Designing a minibinder for a transporter-associated domain

The target is a transporter-associated domain-containing protein from Alphaproteobacteria, possibly just one domain of it.

Target sequence: MARPLFAICPAVAAVKRDDGSYLISGWMPAAEFADLLKVPLPPSRQYQTMAGFLLQQFGAIPNVGDRIDAHGWRFEILDLDGRRIDKVLATPAPEPG

Starting binder: GLIRIIIRSNMPYKSRMTQEFRGVTWVVVRVGDRYEAYVDSDNVSERQLEDVMVVLENDYGTEVEVEQ

Computed backbone of the complex, before any changes:
Amino acid sequence: MARPLFAICPAVAAVKRDDGSYLISGWMPAAEFADLLKVPLPPSRQYQTMAGFLLQQFGAIPNVGDRIDAHGWRFEILDLDGRRIDKVLATPAPEPG
Amino acid sequence: GLIRIIIRSNMPYKSRMTQEFRGVTWVVVRVGDRYEAYVDSDNVSERQLEDVMVVLENDYGTEVEVEQ
């Protein structure tokens, strides 16, 4: 039997880039990305991960390049693994005016 | 009837959660070392069931299995 992917240490869930943006894996737990990005973690939330959060925000399965703004961040879909959101770029949203 | 979807994740997420996506609502509960989702099949098309599975796969980071 081939070695399952979960037996290999997963990559770091988020990487901070030089420009202040974060490269975030879709599987990153909600508590962790909320702490990292300083966004709310509501007790009534209907998601467990970054990917789940974004599906709820989009209301549909997004395409690569789709973007949505929430909680002071702009999230862009960078990669899909089949139908799963695999990599996301979180950039601080532009300040108004 | 109810459709049960097995989610083989032992991550310490919320033990009970109601989820809604594109007009379909279901409940997910922790059962031992995994999660199980329950979907009312009487009002759910095959396409809607696929949507539920996609949400679960995204939100738990793993493939899921339908069990009846």

The structures and binding outcomes that follow may be plausible, but all are computed and none is measured.

Problem: How does the starting binder fare with E20F+N58R?

Solution: The variant is far less likely to bind, by the model, and has no reliable placement. In the baseline, Asn58 on the binder's first helix nestles against target Ala51, Leu55 and Arg84 and hydrogen-bonds to the backbone of Arg83 and Ile85. Arginine may be too long for that space, though the edit to binder Glu20 could also contribute.

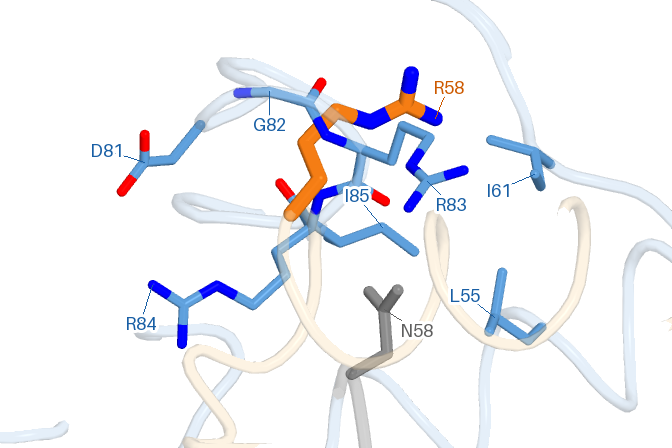
N58R overlaid on the earlier pose near target Leu55, Arg83 and Ile85, with the old side chain gray, the new orange and target residues blue. Here and below, any dashes link polar atoms that lie close in one sampled model; the text follows the consensus of the predictions, so the two can differ.

Problem: What follows from Y13W+K14D+N58Q+D59A?

Solution: It scores far below the baseline, and the binder shifts. Binder Gln58 keeps its hydrogen bond to target Ile85 but loses the one to Arg83. Alanine cannot make the side-chain bonds of binder Asp59 to target Gln48 and Thr49. In the binder's loop, Trp13 gains contacts while Asp14 gives up most of lysine's. The lost helix bonds are plausible culprits.

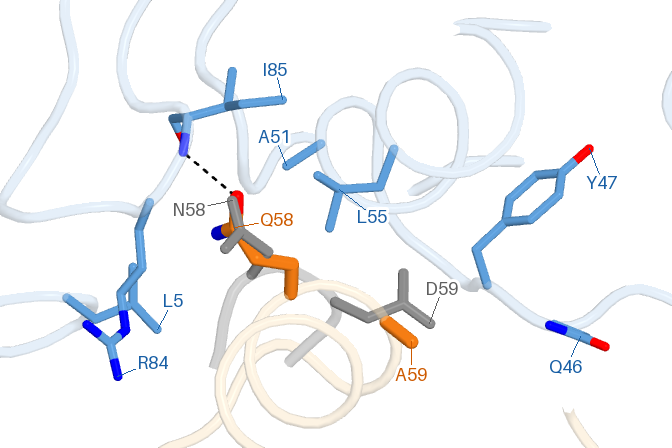
N58Q+D59A with target Tyr47, Ala51, Leu55 and Ile85.

Problem: Where does Q19K+V54M land?

Solution: Below the baseline. Lys19, on the binder's second strand, still hydrogen-bonds to the backbone of target Gln46, and Met54, on the helix, adds target Leu55 to valine's partners, Ile61 and Arg83. However, binder Lys14 lets go of target Arg45, and binder Glu20 of target Gln56. The longer side chains may unsettle the fit nearby.

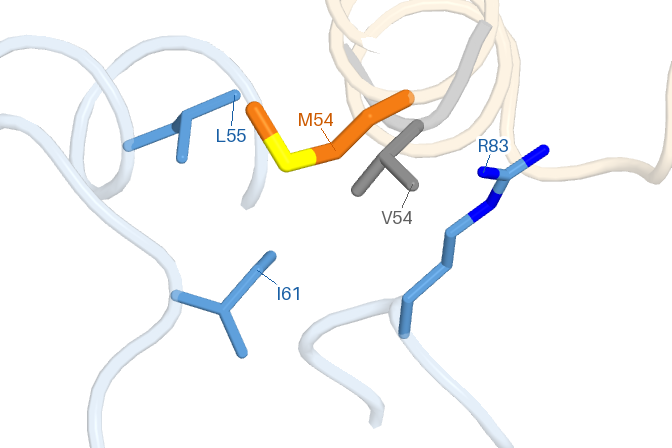
V54M with target Leu55, Ile61 and Arg83.

Problem: What does the model make of M11S+M17Q+E20Q+V54F?

Solution: Binding is less likely. On the binder's strand, Met17 lies across target Gln46, Tyr47 and Gln48, whereas glutamine reaches only Gln48, albeit with a hydrogen bond. Binder Gln20 loses the backbone bond to target Gln46, and the bulkier Phe54 finds no new partners. A looser strand may explain the drop.

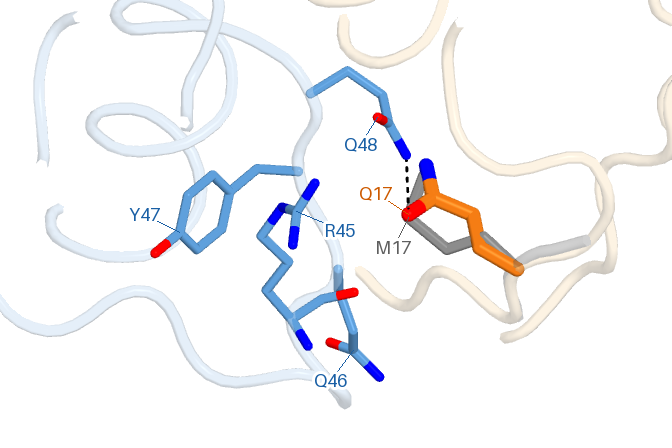
M17Q with target Gln46, Tyr47 and Gln48.

Problem: How does K14S+E50K+N58T compare?

Solution: This variant scores below the baseline. Reversing the charge at binder position 50 removes a salt bridge to target Arg83. Binder Thr58 still sits against target Ala51 and Leu55 but forfeits hydrogen bonds to Thr49 and Ile85, perhaps because it is shorter than asparagine. Binder Ser14 keeps some hold on target Arg45 and Gln48.

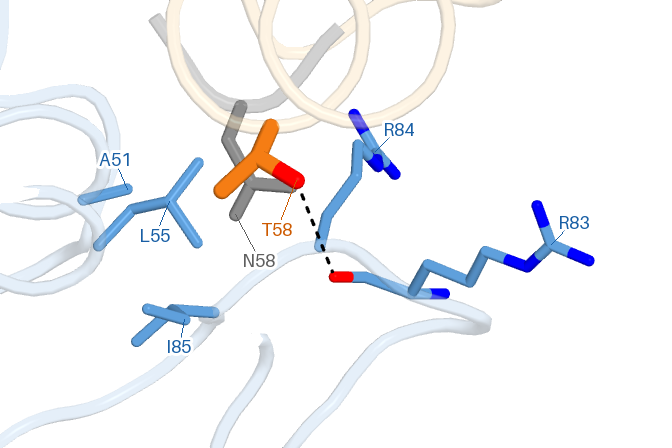
N58T with target Ala51, Leu55, Arg83 and Ile85.

Problem: What happens with Q19Y+N58A+D59P?

Solution: Predicted binding becomes far less likely, and the model cannot settle on a complex. Two neighboring polar side chains vanish from the binder's helix, where proline may also distort the backbone. Tyrosine meanwhile replaces binder Gln19, which bonds to target Gln46. Any of these could be responsible.

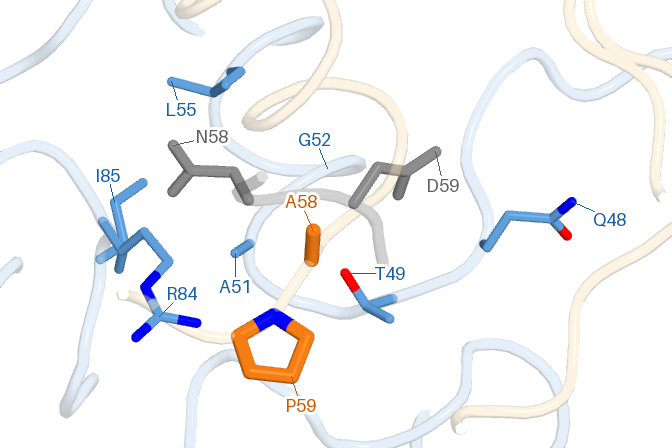
N58A+D59P overlaid on the earlier pose near target Gln48, Thr49, Leu55 and Ile85.

Problem: What about E57G+D59E+G61D+E63M, around the end of the helix?

Solution: It is less likely to bind, by the model. Binder Glu59 keeps most of aspartate's contacts, missing only the bond to the side chain of target Thr49. Binder Asp61 forms a salt bridge with target Arg84, but Gly57 scarcely reaches that arginine. Glycine also tends to weaken helices, which may outweigh the new charge pair.

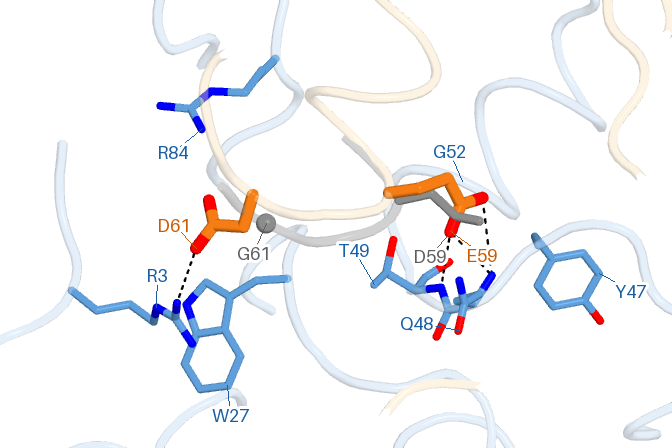
D59E+G61D with target Trp27, Gln48, Thr49 and Arg84.

Problem: How does K14P+E46K fare?

Solution: It scores above the baseline and replaces it, so both edits carry forward. Binder Pro14 surrenders lysine's hydrogen bonds to target Pro43, Arg45 and Gln48, and binder position 46 has no lasting contact either way. Elsewhere, binder Glu57 and Thr62 gain contacts with target Arg84. Proline may stiffen its loop usefully, but the contacts alone do not explain the gain.

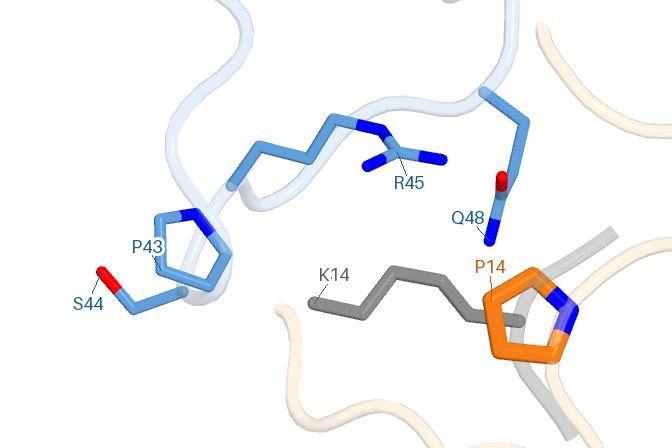
K14P with target Pro43, Arg45 and Gln48.

Problem: What does M11F+E50D+Y60F do to this baseline?

Solution: It falls far below it. Binder Asp50 preserves the salt bridge to target Arg83, Phe11 merely grazes target Trp27, and Phe60 loses tyrosine's faint touch on target Gln48. Binder Glu57 also drops its backbone bond to target Arg84. These modest changes leave so large a fall unexplained.

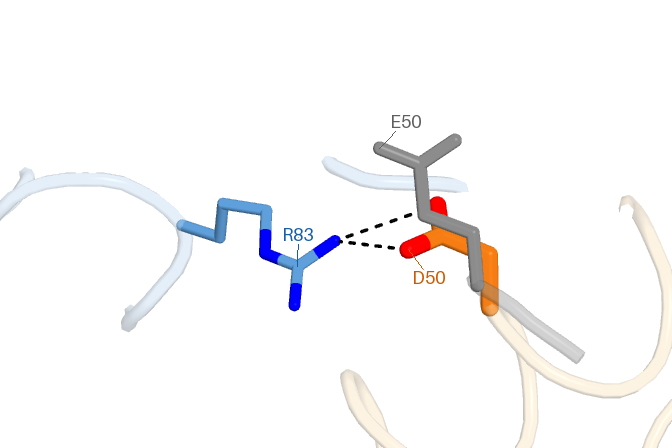
E50D with target Arg83.

Problem: What is the verdict on Q19L+E20R+T62V?

Solution: The model finds binding far less likely and offers no dependable arrangement. Leucine has no polar group to replace the bond from binder Gln19 to the backbone of target Gln46. That is one candidate cause, alongside the charge reversal at binder position 20 and the replacement of Thr62, which rests on target Arg84.

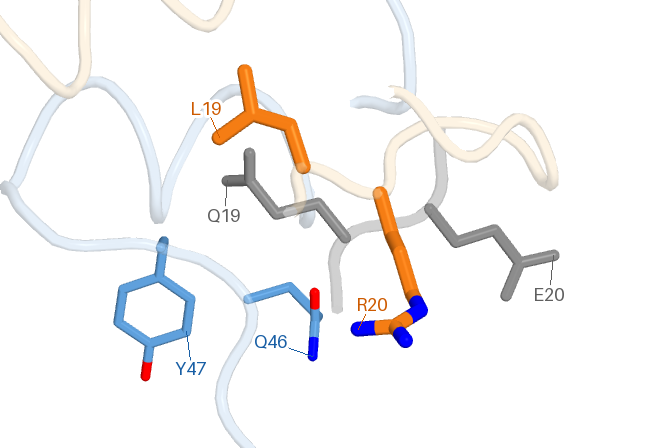
Q19L+E20R with target Gln46 and Tyr47.

Problem: Where does T18L+D59Q land?

Solution: Far below the baseline. Binder position 18 only brushes target Gln46, before and after. Binder Gln59, however, abandons aspartate's hydrogen bonds to target Gln48 and Thr49 and turns to Gln46. This suggests that the site prefers a carboxylate, which readily accepts bonds from backbone amides and a threonine hydroxyl.

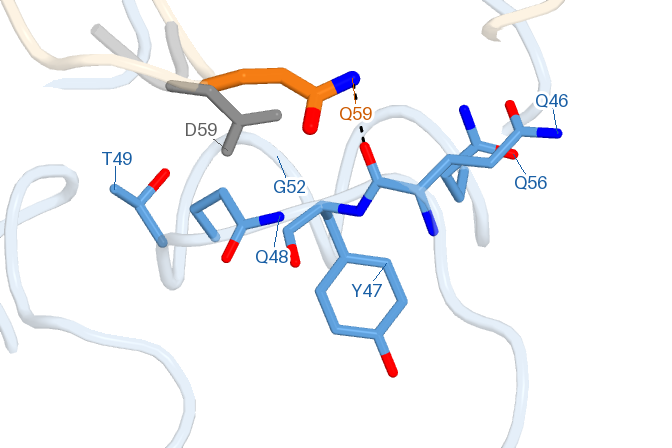
D59Q with target Gln46, Tyr47, Gln48 and Thr49.

Problem: What comes of R22K+V28T+Y38F+D59E?

Solution: The variant is more likely to bind, by the model, and all four edits enter the baseline. Binder Glu59 keeps a carboxylate bonded to target Gln48 and Thr49. Lys22 only skims the target, and binder positions 28 and 38 lie away from it. Binder Phe21 gains nonpolar contact with target Ile61, and Val55 with target Leu55, which may help. D59E also appears in an earlier variant that scores lower, so it cannot claim the credit alone.

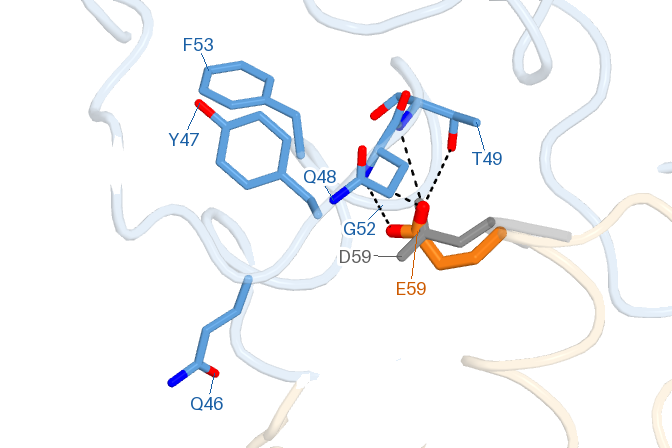
D59E with target Tyr47, Gln48 and Thr49.

Problem: How does Y13H+E20R+G61P compare?

Solution: It scores below the baseline. Binder His13 still leans on target Gln48, and Arg20 keeps the bonds to target Gln46 and Gln56, which use the binder's backbone. Binder Pro61 touches target Trp27 but loses glycine's bond to Arg84. Since other hydrogen bonds appear, the contacts give no clear reason for the decline.

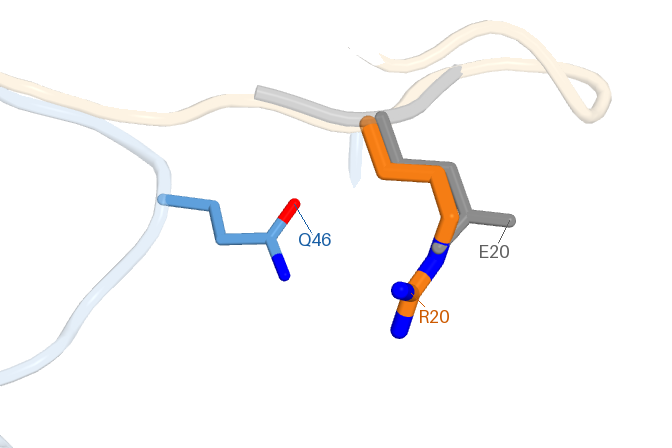
E20R with target Gln46.

Problem: What happens with Q19L+T62I?

Solution: Binding is far less likely in the model. Binder Leu19 cannot hydrogen-bond to target Gln46, and neighboring Glu20 loses its bond to that residue too, although Thr18 gains one. Binder position 62 has little contact to lose. This points toward Gln19, though both variants with Q19L also change Thr62.

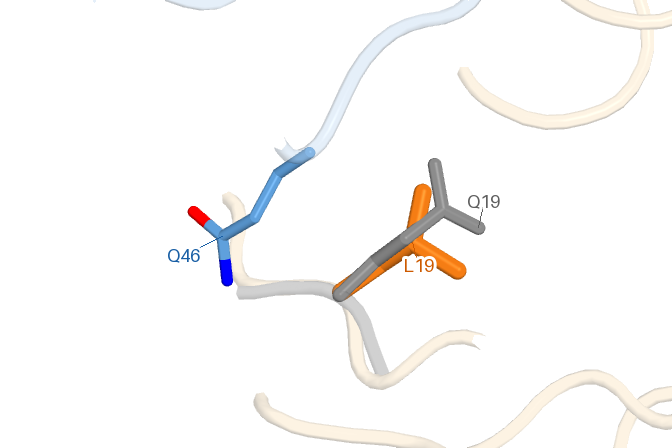
Q19L with target Gln46.

Problem: What does the model say of G61D+E63P+V64P, in the binder's tail?

Solution: It scores above the baseline, and all three edits are kept. None of the new residues holds steady contact with the target. Instead, binder Glu57 regains a backbone bond to target Arg84, and Asn58 one to target Thr49. The prolines may restrain the tail and help seat the helix, but no edit is isolated.

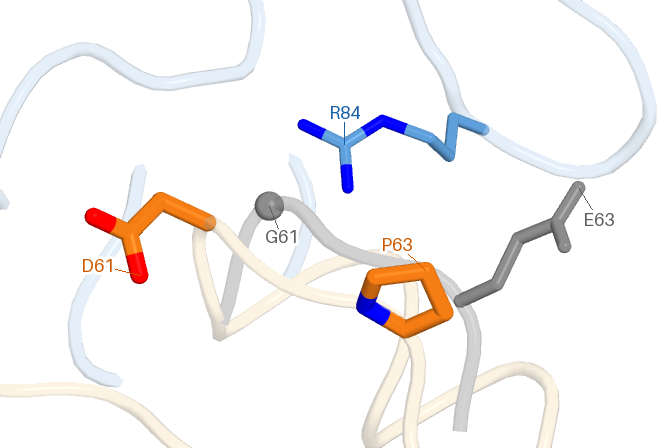
G61D+E63P with target Arg84.

Problem: How does Y13L+V55T+E57H fare?

Solution: This one scores far below the baseline. Binder His57 keeps the backbone bond to target Arg84 but lacks the salt bridge that glutamate now makes with Arg83. Binder Thr55 brings a polar hydroxyl to the nonpolar target Leu55, while Leu13 still meets target Gln48. Both helix edits are plausible costs.

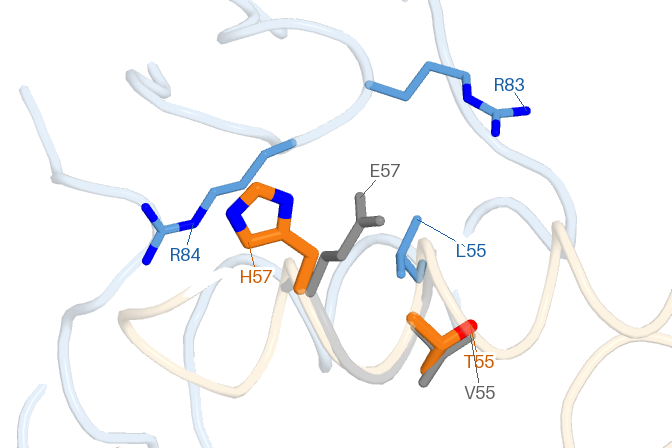
V55T+E57H with target Leu55, Arg83 and Arg84.

Problem: What follows from K22Q+V54W+N58L?

Solution: The variant is far less likely to bind, by the model, and its position is uncertain. Leucine resembles binder Asn58 in size but cannot make its side-chain hydrogen bonds. Tryptophan may crowd target Ile61 and Arg83 where valine fits. Binder Lys22 has little contact to give up.

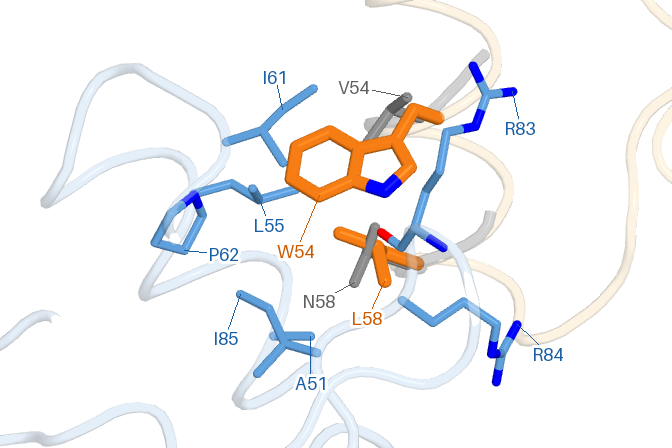
V54W+N58L overlaid on the earlier pose near target Leu55, Ile61, Arg83 and Ile85.

The best design carries K14P+R22K+V28T+Y38F+E46K+D59E+G61D+E63P+V64P. It scores far above the start, and its interface is predicted with confidence.

Final binder: GLIRIIIRSNMPYPSRMTQEFKGVTWVTVRVGDRYEAFVDSDNVSKRQLEDVMVVLENEYDTPPEVEQ

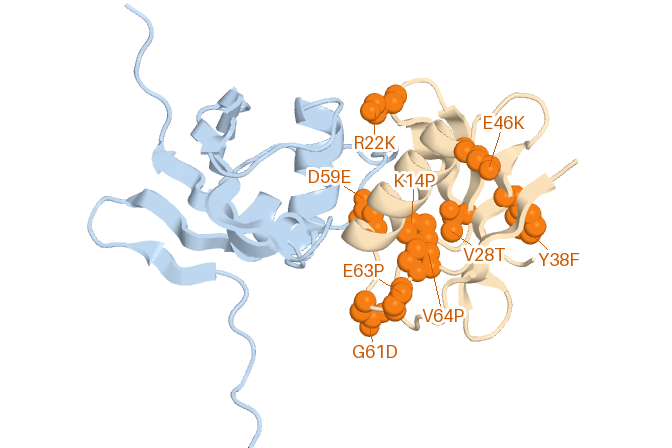
The final complex, with the target pale blue, the binder pale orange and side chains that differ from the start as orange spheres.

The predictions favor a binder whose helix and strand both meet exposed target backbone. On the helix, they favor asparagine at 58, bonding to the backbone of target Arg83 and Ile85, and an acidic residue at 59 for target Gln48 and Thr49. Glutamate at binder position 57 complements target Arg83. Compact valines at binder positions 54 and 55, together with Phe21, cover the nonpolar patch of target Leu55 and Ile61.

Along the strand, the predictions favor binder Met17 against target Gln48, Gln19 bonding to the backbone of target Gln46, and the backbone of Glu20 bonding to target Gln46 and Gln56. Binder Tyr13 adds loop contact with target Gln48. Prolines in that loop and in the tail accompany gains despite making little contact.

The predictions disfavor replacing binder Asn58, removing the charge at 57 or 59, enlarging Val54, or putting a hydrophobic residue at 19. Because every variant combines edits, these are recurring patterns rather than effects shown for single residues.